Researcher: The target is a DNA-binding MarR family transcriptional regulator from Halanaerobium.

Target sequence: MGDKINNKIEEKIRNISKYLNEYTKDHLKCYNLTLGRFHVLRVIIESQPVSMGEIHEELHMANSTVTVIVDYLHEAGLVKRKRDTEDRRVVLLEITEKGREIMVSLIKKRQDFMEKALLDMEDSAEELSQLLEKLLDKIEEIY

Starting minibinder sequence: MSEEDRFIVERLGFEEIDIARSIVEDALEAGTDSPEEVLRLLTFMGKKAGNMPGAMRIFEEWLRRR

The predicted pose of the binder on its target:
Amino acid sequence: MGDKINNKIEEKIRNISKYLNEYTKDHLKCYNLTLGRFHVLRVIIESQPVSMGEIHEELHMANSTVTVIVDYLHEAGLVKRKRDTEDRRVVLLEITEKGREIMVSLIKKRQDFMEKALLDMEDSAEELSQLLEKLLDKIEEIY
Amino acid sequence: MSEEDRFIVERLGFEEIDIARSIVEDALEAGTDSPEEVLRLLTFMGKKAGNMPGAMRIFEEWLRRR
């Protein structure tokens, strides 16, 4: 396999991923989410239960900016606040069911976009899937 | 973290520089951050993204728009 074909394959994978992410980003607007708001929500999902201080440290964001974003997410019903059982002065954040549903909906939109892209490929889509699986297996082995 | 939560996190990701731009826009709209705090965020995100020139362009644009 020459350097040209390896570079072409890497470029296409990178660009496909980029377009999937742009499609998802465009659909954040349907939920009044900026990337910043979405990113804070994603950090909360990943680290919950998580304090405001932990969010500030994780994101290197100013206290006032994090507060504005979290207040928005709470008012929109996407996160909930509860007090730490060990120190009731500490407020912890968790995603709500509504917040989870939005995230799942974004994944669904992303999947539907891929389905549309593959519609004209029929039998070739199955072959592509098998080839991608082989590549992924090899990468996981090497990594 | 639950398996459902891990599934969500693994499938939804964005470029750090685009995230940083959005956060800086939110801060501009809210009027809540100082130049020092915005620069700290952009330095962190620019280093993480390997794109300090892009981060500095965002900072310069933010300063002009304040």

All structures and outcomes here are computed predictions, not experimental measurements.

In the first trial, does changing binder Phe14 to Gln and Leu41 to Phe bring a gain in affinity?

Modeller: No, predicted affinity is about unchanged, so the starting design remains the baseline. In the loop after helix 1, Phe14 lies against target Asn21, Thr24, Lys25, Leu28, Leu35 and Phe38. Gln hydrogen-bonds to the Asn21 backbone but gives up Thr24, Lys25 and Leu28. In helix 3, Phe41 keeps leucine's contact with target Met61 and adds His60, so a loss and a gain may be cancelling.

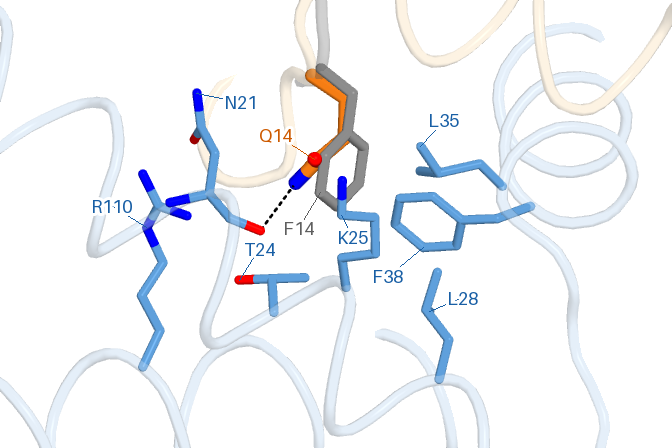
Binder Phe14 to Gln, with the old side chain gray, the new one orange, and target residues including Asn21, Leu35 and Phe38 blue. In every panel, a dashed line is a polar contact in that particular model; the text counts only contacts that most of the models share.

Researcher: Is the binder with Asp5 to Leu and Phe44 to Tyr an improvement over the baseline?

Modeller: Yes, a predicted improvement, and both substitutions carry forward. In helix 1, Leu5 still touches target Ile45, but trades a hydrogen bond to Gln48 and a salt bridge with Arg100 for packing against that arginine, whose long stem can suit a nonpolar neighbour. Tyr44 in helix 3 rests on target His60, as Phe did. Binder Glu4 takes over the salt bridge, while Leu12 loses some contacts.

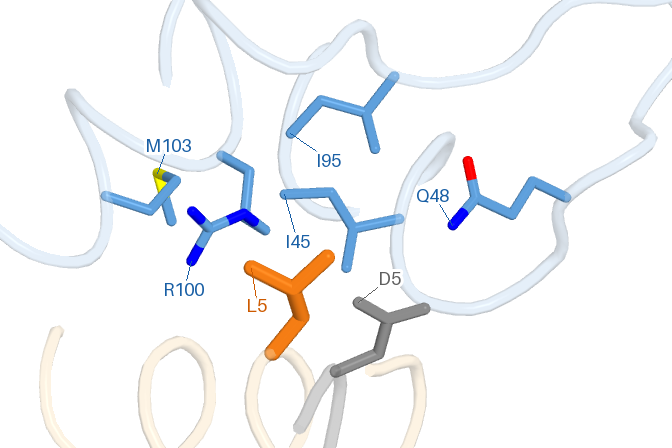
Binder Asp5 to Leu, with target Ile45, Gln48 and Arg100.

Researcher: How does binder Asp26 to Glu fare against the baseline?

Modeller: It fares better in the prediction and is kept. In helix 2, Asp26 hydrogen-bonds to target Thr34. Glu instead packs against target Arg37 and Ile69 and forms a salt bridge with Arg37. Its extra methylene probably brings the negative charge within reach of the arginine.

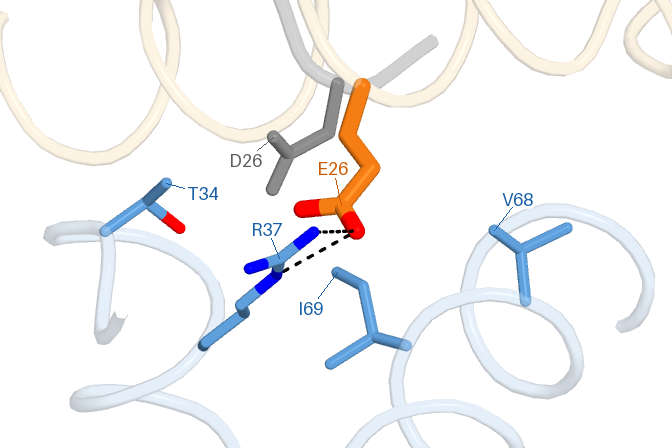
Binder Asp26 to Glu, with target Thr34, Arg37 and Ile69.

Researcher: Explain what binder Arg11 to Pro, Thr32 to Tyr and Met45 to Gly do to binding.

Modeller: They greatly impair predicted binding and are dropped. Position 11 only grazes the target either way, position 45 makes no lasting contact, and loop residue Tyr32 settles against target Ser64. The damage may be to the fold, since proline in helix 1 and glycine in helix 3 are both poor helix formers. Binder Phe14 also loses target Leu28.

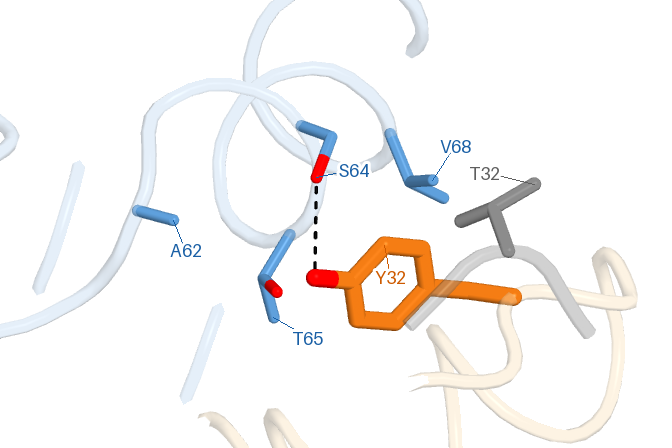
Binder Thr32 to Tyr, with target Ser64, Thr65 and Val68.

Researcher: Are binder Phe14 to Asp and Tyr44 to Asn a gain-of-affinity pair?

Modeller: No, predicted affinity falls sharply, and the baseline stays. The variant cannot be placed reliably on the target, so its contacts are unknown. Both substitutions remove aromatic rings, and a charge is probably unwelcome beside target Leu28, Leu35 and Phe38.

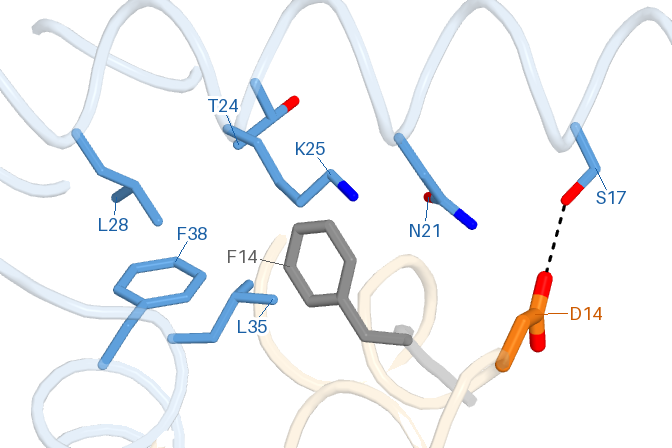
Binder Phe14 to Asp, with target Leu28, Leu35 and Phe38.

Researcher: Is binder Val9 to Tyr an improvement over the baseline?

Modeller: No, it is predicted to be on par, so Val9 stays. From helix 1, valine touches target Arg42 and Ile45. Tyr hydrogen-bonds to target Glu46 and, through its backbone, to Arg42, but leaves Ile45. Binder Arg6 and Asp33 lose hydrogen bonds, which may offset the new ones.

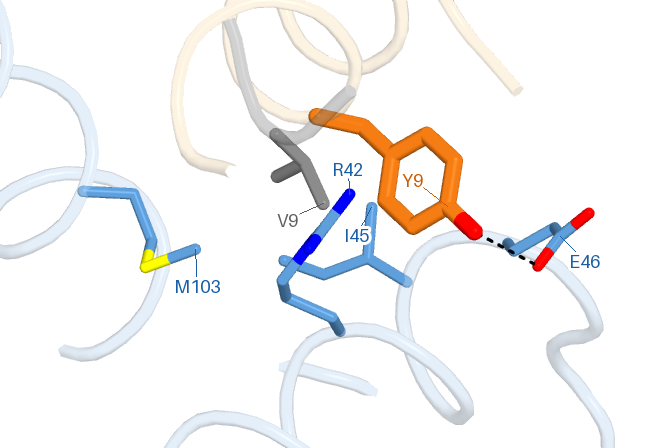
Binder Val9 to Tyr, with target Arg42, Ile45 and Glu46.

Researcher: How does the binder fare with Ile17 to Leu, Ile23 to Val and Leu41 to Phe?

Modeller: It fares far better by prediction and becomes the baseline. In helix 2, position 17 has no stable target contact before or after, while the smaller Val23 keeps target Met61 and releases Gly36. Phe41 spans target His60 and Met61, and binder Gly13 and Thr32 gain hydrogen bonds to target Asn21 and Ser64, respectively. The broader ring plausibly helps, but no substitution can be credited alone.

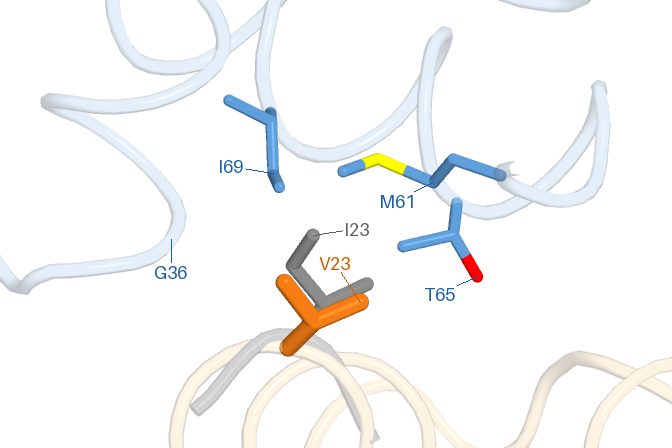
Binder Ile23 to Val, with target Gly36 and Met61.

Researcher: What do binder Arg11 to Gln and Gly13 to Tyr do to binding?

Modeller: They leave modelled binding about unchanged and are not kept. Unlike the arginine, Gln11 packs against target Ile107, and its backbone hydrogen-bonds to Arg110. In the loop, however, Tyr13 loses glycine's backbone hydrogen bond to target Asn21. The effects may balance.

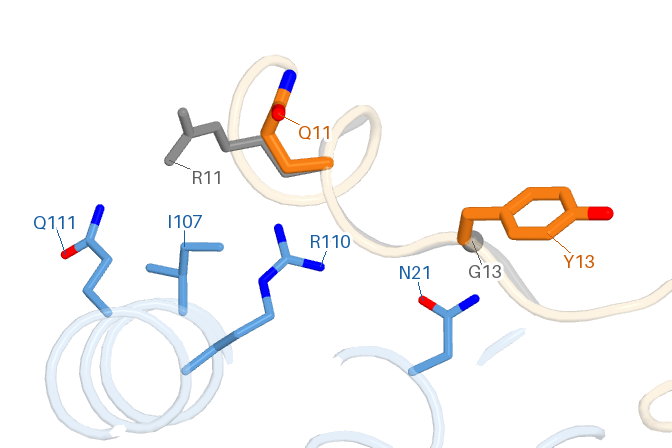
Binder Arg11 to Gln and Gly13 to Tyr, with target Asn21, Ile107 and Arg110.

Researcher: Is binder Asp33 to Ala a gain-of-affinity substitution?

Modeller: No, it reduces predicted affinity, so Asp33 stays. From the loop after helix 2, aspartate hydrogen-bonds to target Ser64 and Thr65, including the Thr65 backbone. Alanine's methyl group cannot accept those bonds and only brushes the site, which likely explains the loss.

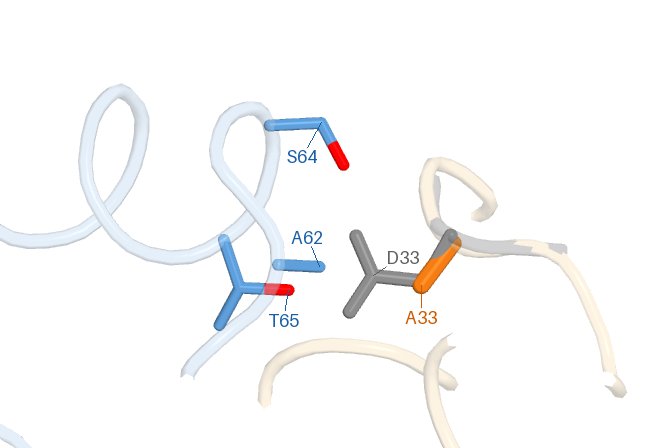
Binder Asp33 to Ala, with target Ala62, Ser64 and Thr65.

Researcher: Do binder Asp18 to Val, Glu26 to Asp and Ala30 to Leu improve on the baseline?

Modeller: No, they are a large predicted step backward and are discarded. All lie in helix 2. Val18 removes a negative charge near target Glu22, and Leu30 touches target Val68 as alanine did. Asp26 returns to target Thr34, giving up Arg37 and Ile69. The earlier trial of position 26 alone suggests this shortening is part of the cost. Binder Thr32 and Asp33 also lose hydrogen bonds to target Ser64.

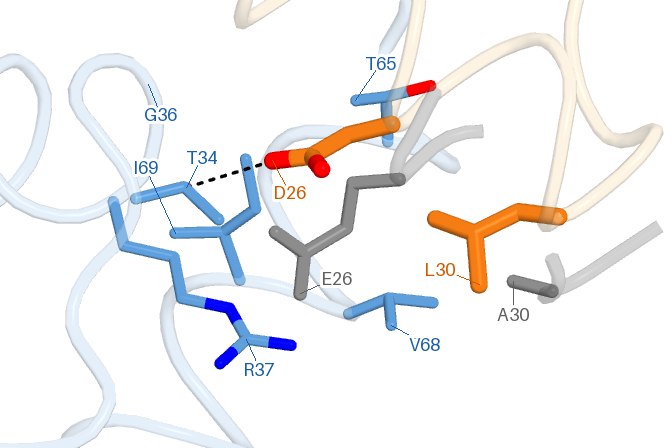
Binder Glu26 to Asp and Ala30 to Leu, with target Thr34, Arg37, Val68 and Ile69.

Researcher: How does the binder fare with Glu4 to Asp, Arg11 to Lys and Phe14 to Lys?

Modeller: It is predicted to fare far worse, so the baseline holds. No trustworthy binding arrangement emerges. The helix 1 substitutions preserve charge at positions that hardly meet the target, so suspicion falls on Lys14, which replaces a well-packed ring with a charged chain.

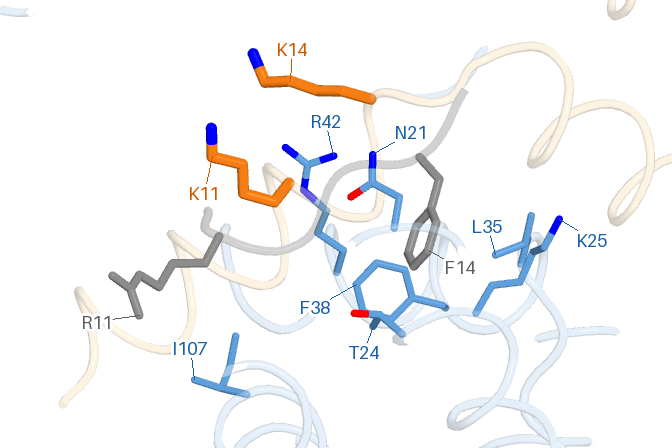
Binder Phe14 to Lys and Arg11 to Lys, laid onto the earlier design's pose, with target Leu35, Phe38 and Ile107.

Researcher: Explain what binder Phe14 to Gln does on its own.

Modeller: It strongly impairs predicted binding and is rejected. Gln hydrogen-bonds to the backbone of target Asn21 and still touches Leu35, but loses Thr24, Lys25, Leu28 and Phe38. A polar bond apparently cannot replace the ring's packing. Leu41 to Phe may have masked this cost in the first trial, though the baselines differ.

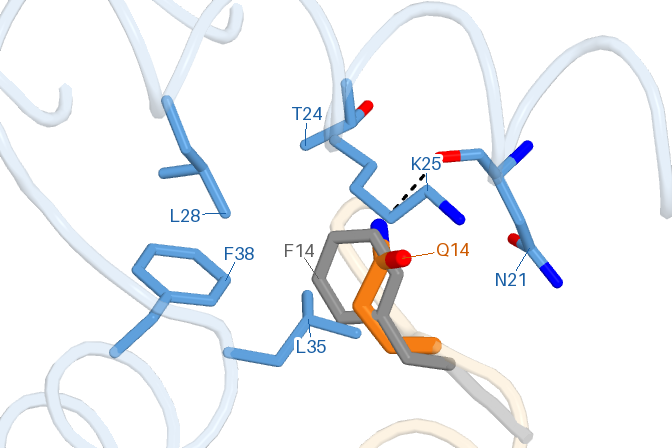
Binder Phe14 to Gln, with target Asn21, Thr24, Lys25, Leu28, Leu35 and Phe38.

Researcher: Do binder Arg6 to Ala, Phe14 to Met and Ile19 to Met raise affinity?

Modeller: No, computed affinity drops steeply, and none is kept. Position 6 in helix 1 stays marginal, and Met19 in helix 2 retains the contact with target His39. Met14 loses target Asn21 and Leu28, and neighbouring binder Gly13 loses its hydrogen bond. This suggests that position 14 needs the ring's shape as well as its nonpolar character, although the other substitutions may contribute.

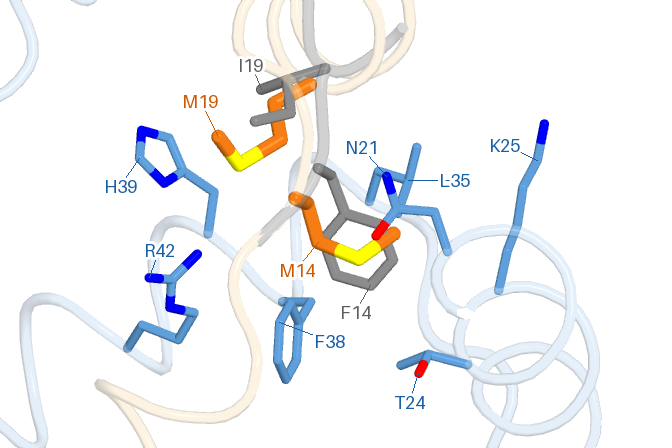
Binder Phe14 to Met and Ile19 to Met, with target Leu35, Phe38 and His39.

Researcher: Is binder Leu5 to Asp an improvement over the baseline?

Modeller: No, it is a predicted step backward, so Leu5 stays. Aspartate regains its hydrogen bond to target Gln48 and salt bridge with Arg100, while binder Gly13 and Thr32 lose hydrogen bonds. With position 5 isolated, nonpolar packing beside target Ile45 seems preferable, perhaps because a carboxylate must shed water to sit there.

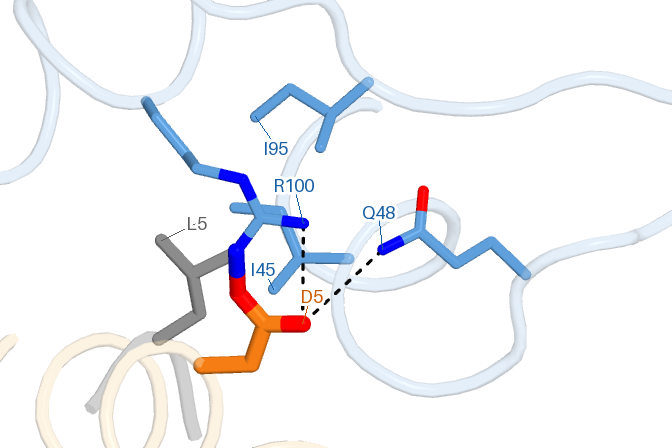
Binder Leu5 to Asp, with target Ile45, Gln48 and Arg100.

Researcher: How does the binder fare with Phe14 to Gln and Asp18 to Asn?

Modeller: It is predicted to fare far worse, and neither substitution is kept. There is no dependable pose to inspect. Neutralising the charge near target Glu22 apparently fails to make up for the missing ring.

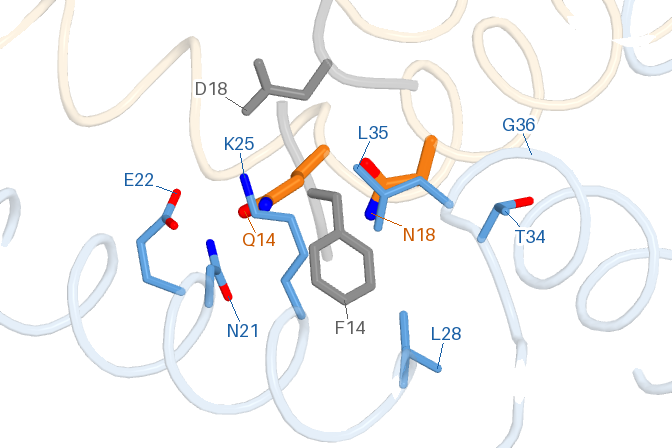
Binder Phe14 to Gln and Asp18 to Asn, laid onto the earlier design's pose, with target Asn21, Glu22 and Leu35.

Researcher: What does binder Glu37 to Arg do to binding?

Modeller: It severely impairs predicted binding, so Glu37 stays. Either side chain rests on target Ala62 from helix 3, so the contacts do not explain the result. Charge reversal could disturb longer-range electrostatics or the binder itself, but that is conjecture.

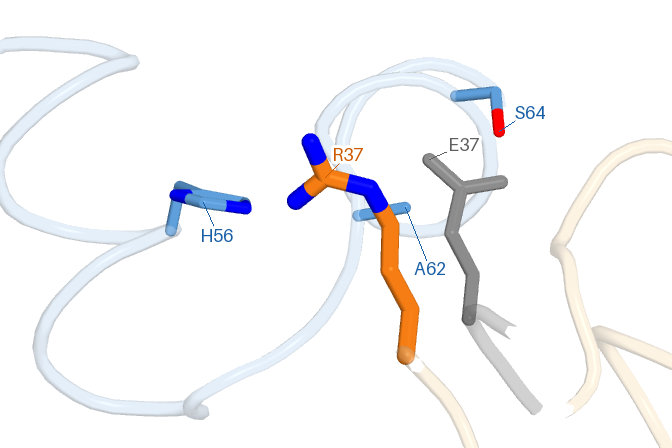
Binder Glu37 to Arg, with target His56, Ala62 and Ser64.

Researcher: Do binder Leu5 to Asp and Gly13 to Pro bring a gain in affinity?

Modeller: No, they reduce expected affinity, and the baseline stands. Asp5 makes the same polar contacts as when substituted alone. Pro13 touches target Arg110 but loses the backbone hydrogen bond to Asn21, possibly because proline lacks an amide hydrogen and constrains the loop, though that bond also disappears with Leu5 to Asp alone.

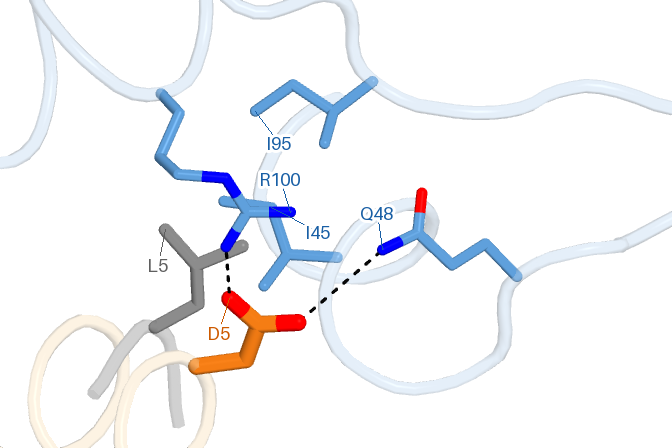
Binder Leu5 to Asp, with target Ile45, Gln48, Ile95 and Arg100.

Researcher: Which design is best overall?

Modeller: The one carrying Asp5 to Leu, Ile17 to Leu, Ile23 to Val, Asp26 to Glu, Leu41 to Phe and Phe44 to Tyr. It is predicted to bind far better than the start, with a confidently modelled interface.

Final sequence: MSEELRFIVERLGFEELDIARSVVEEALEAGTDSPEEVLRFLTYMGKKAGNMPGAMRIFEEWLRRR

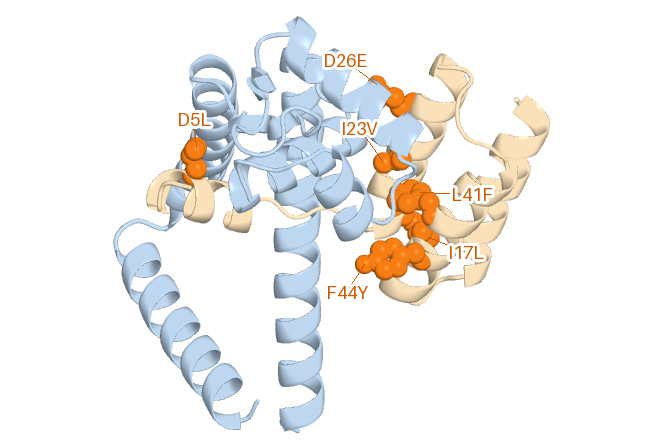
The final complex, with the target pale blue, the binder pale orange and side chains that differ from the start as orange spheres.

Researcher: What does this target want from a binder?

Modeller: The predictions favor Phe at binder position 14, against target Leu28, Leu35 and Phe38, and a nonpolar Leu5 beside target Ile45 and Arg100. They favor acids where the geometry suits them: Glu26 reaching target Arg37, and Asp33 bonding to target Ser64 and Thr65. Binder Val23, Phe41 and Tyr44 cover the patch at target His60 and Met61, though their support comes only from combined substitutions. The predictions argue against replacing binder Phe14, putting Asp at position 5, shortening Glu26, removing Asp33's carboxylate or reversing Glu37's charge, and probably against proline or glycine within the helices.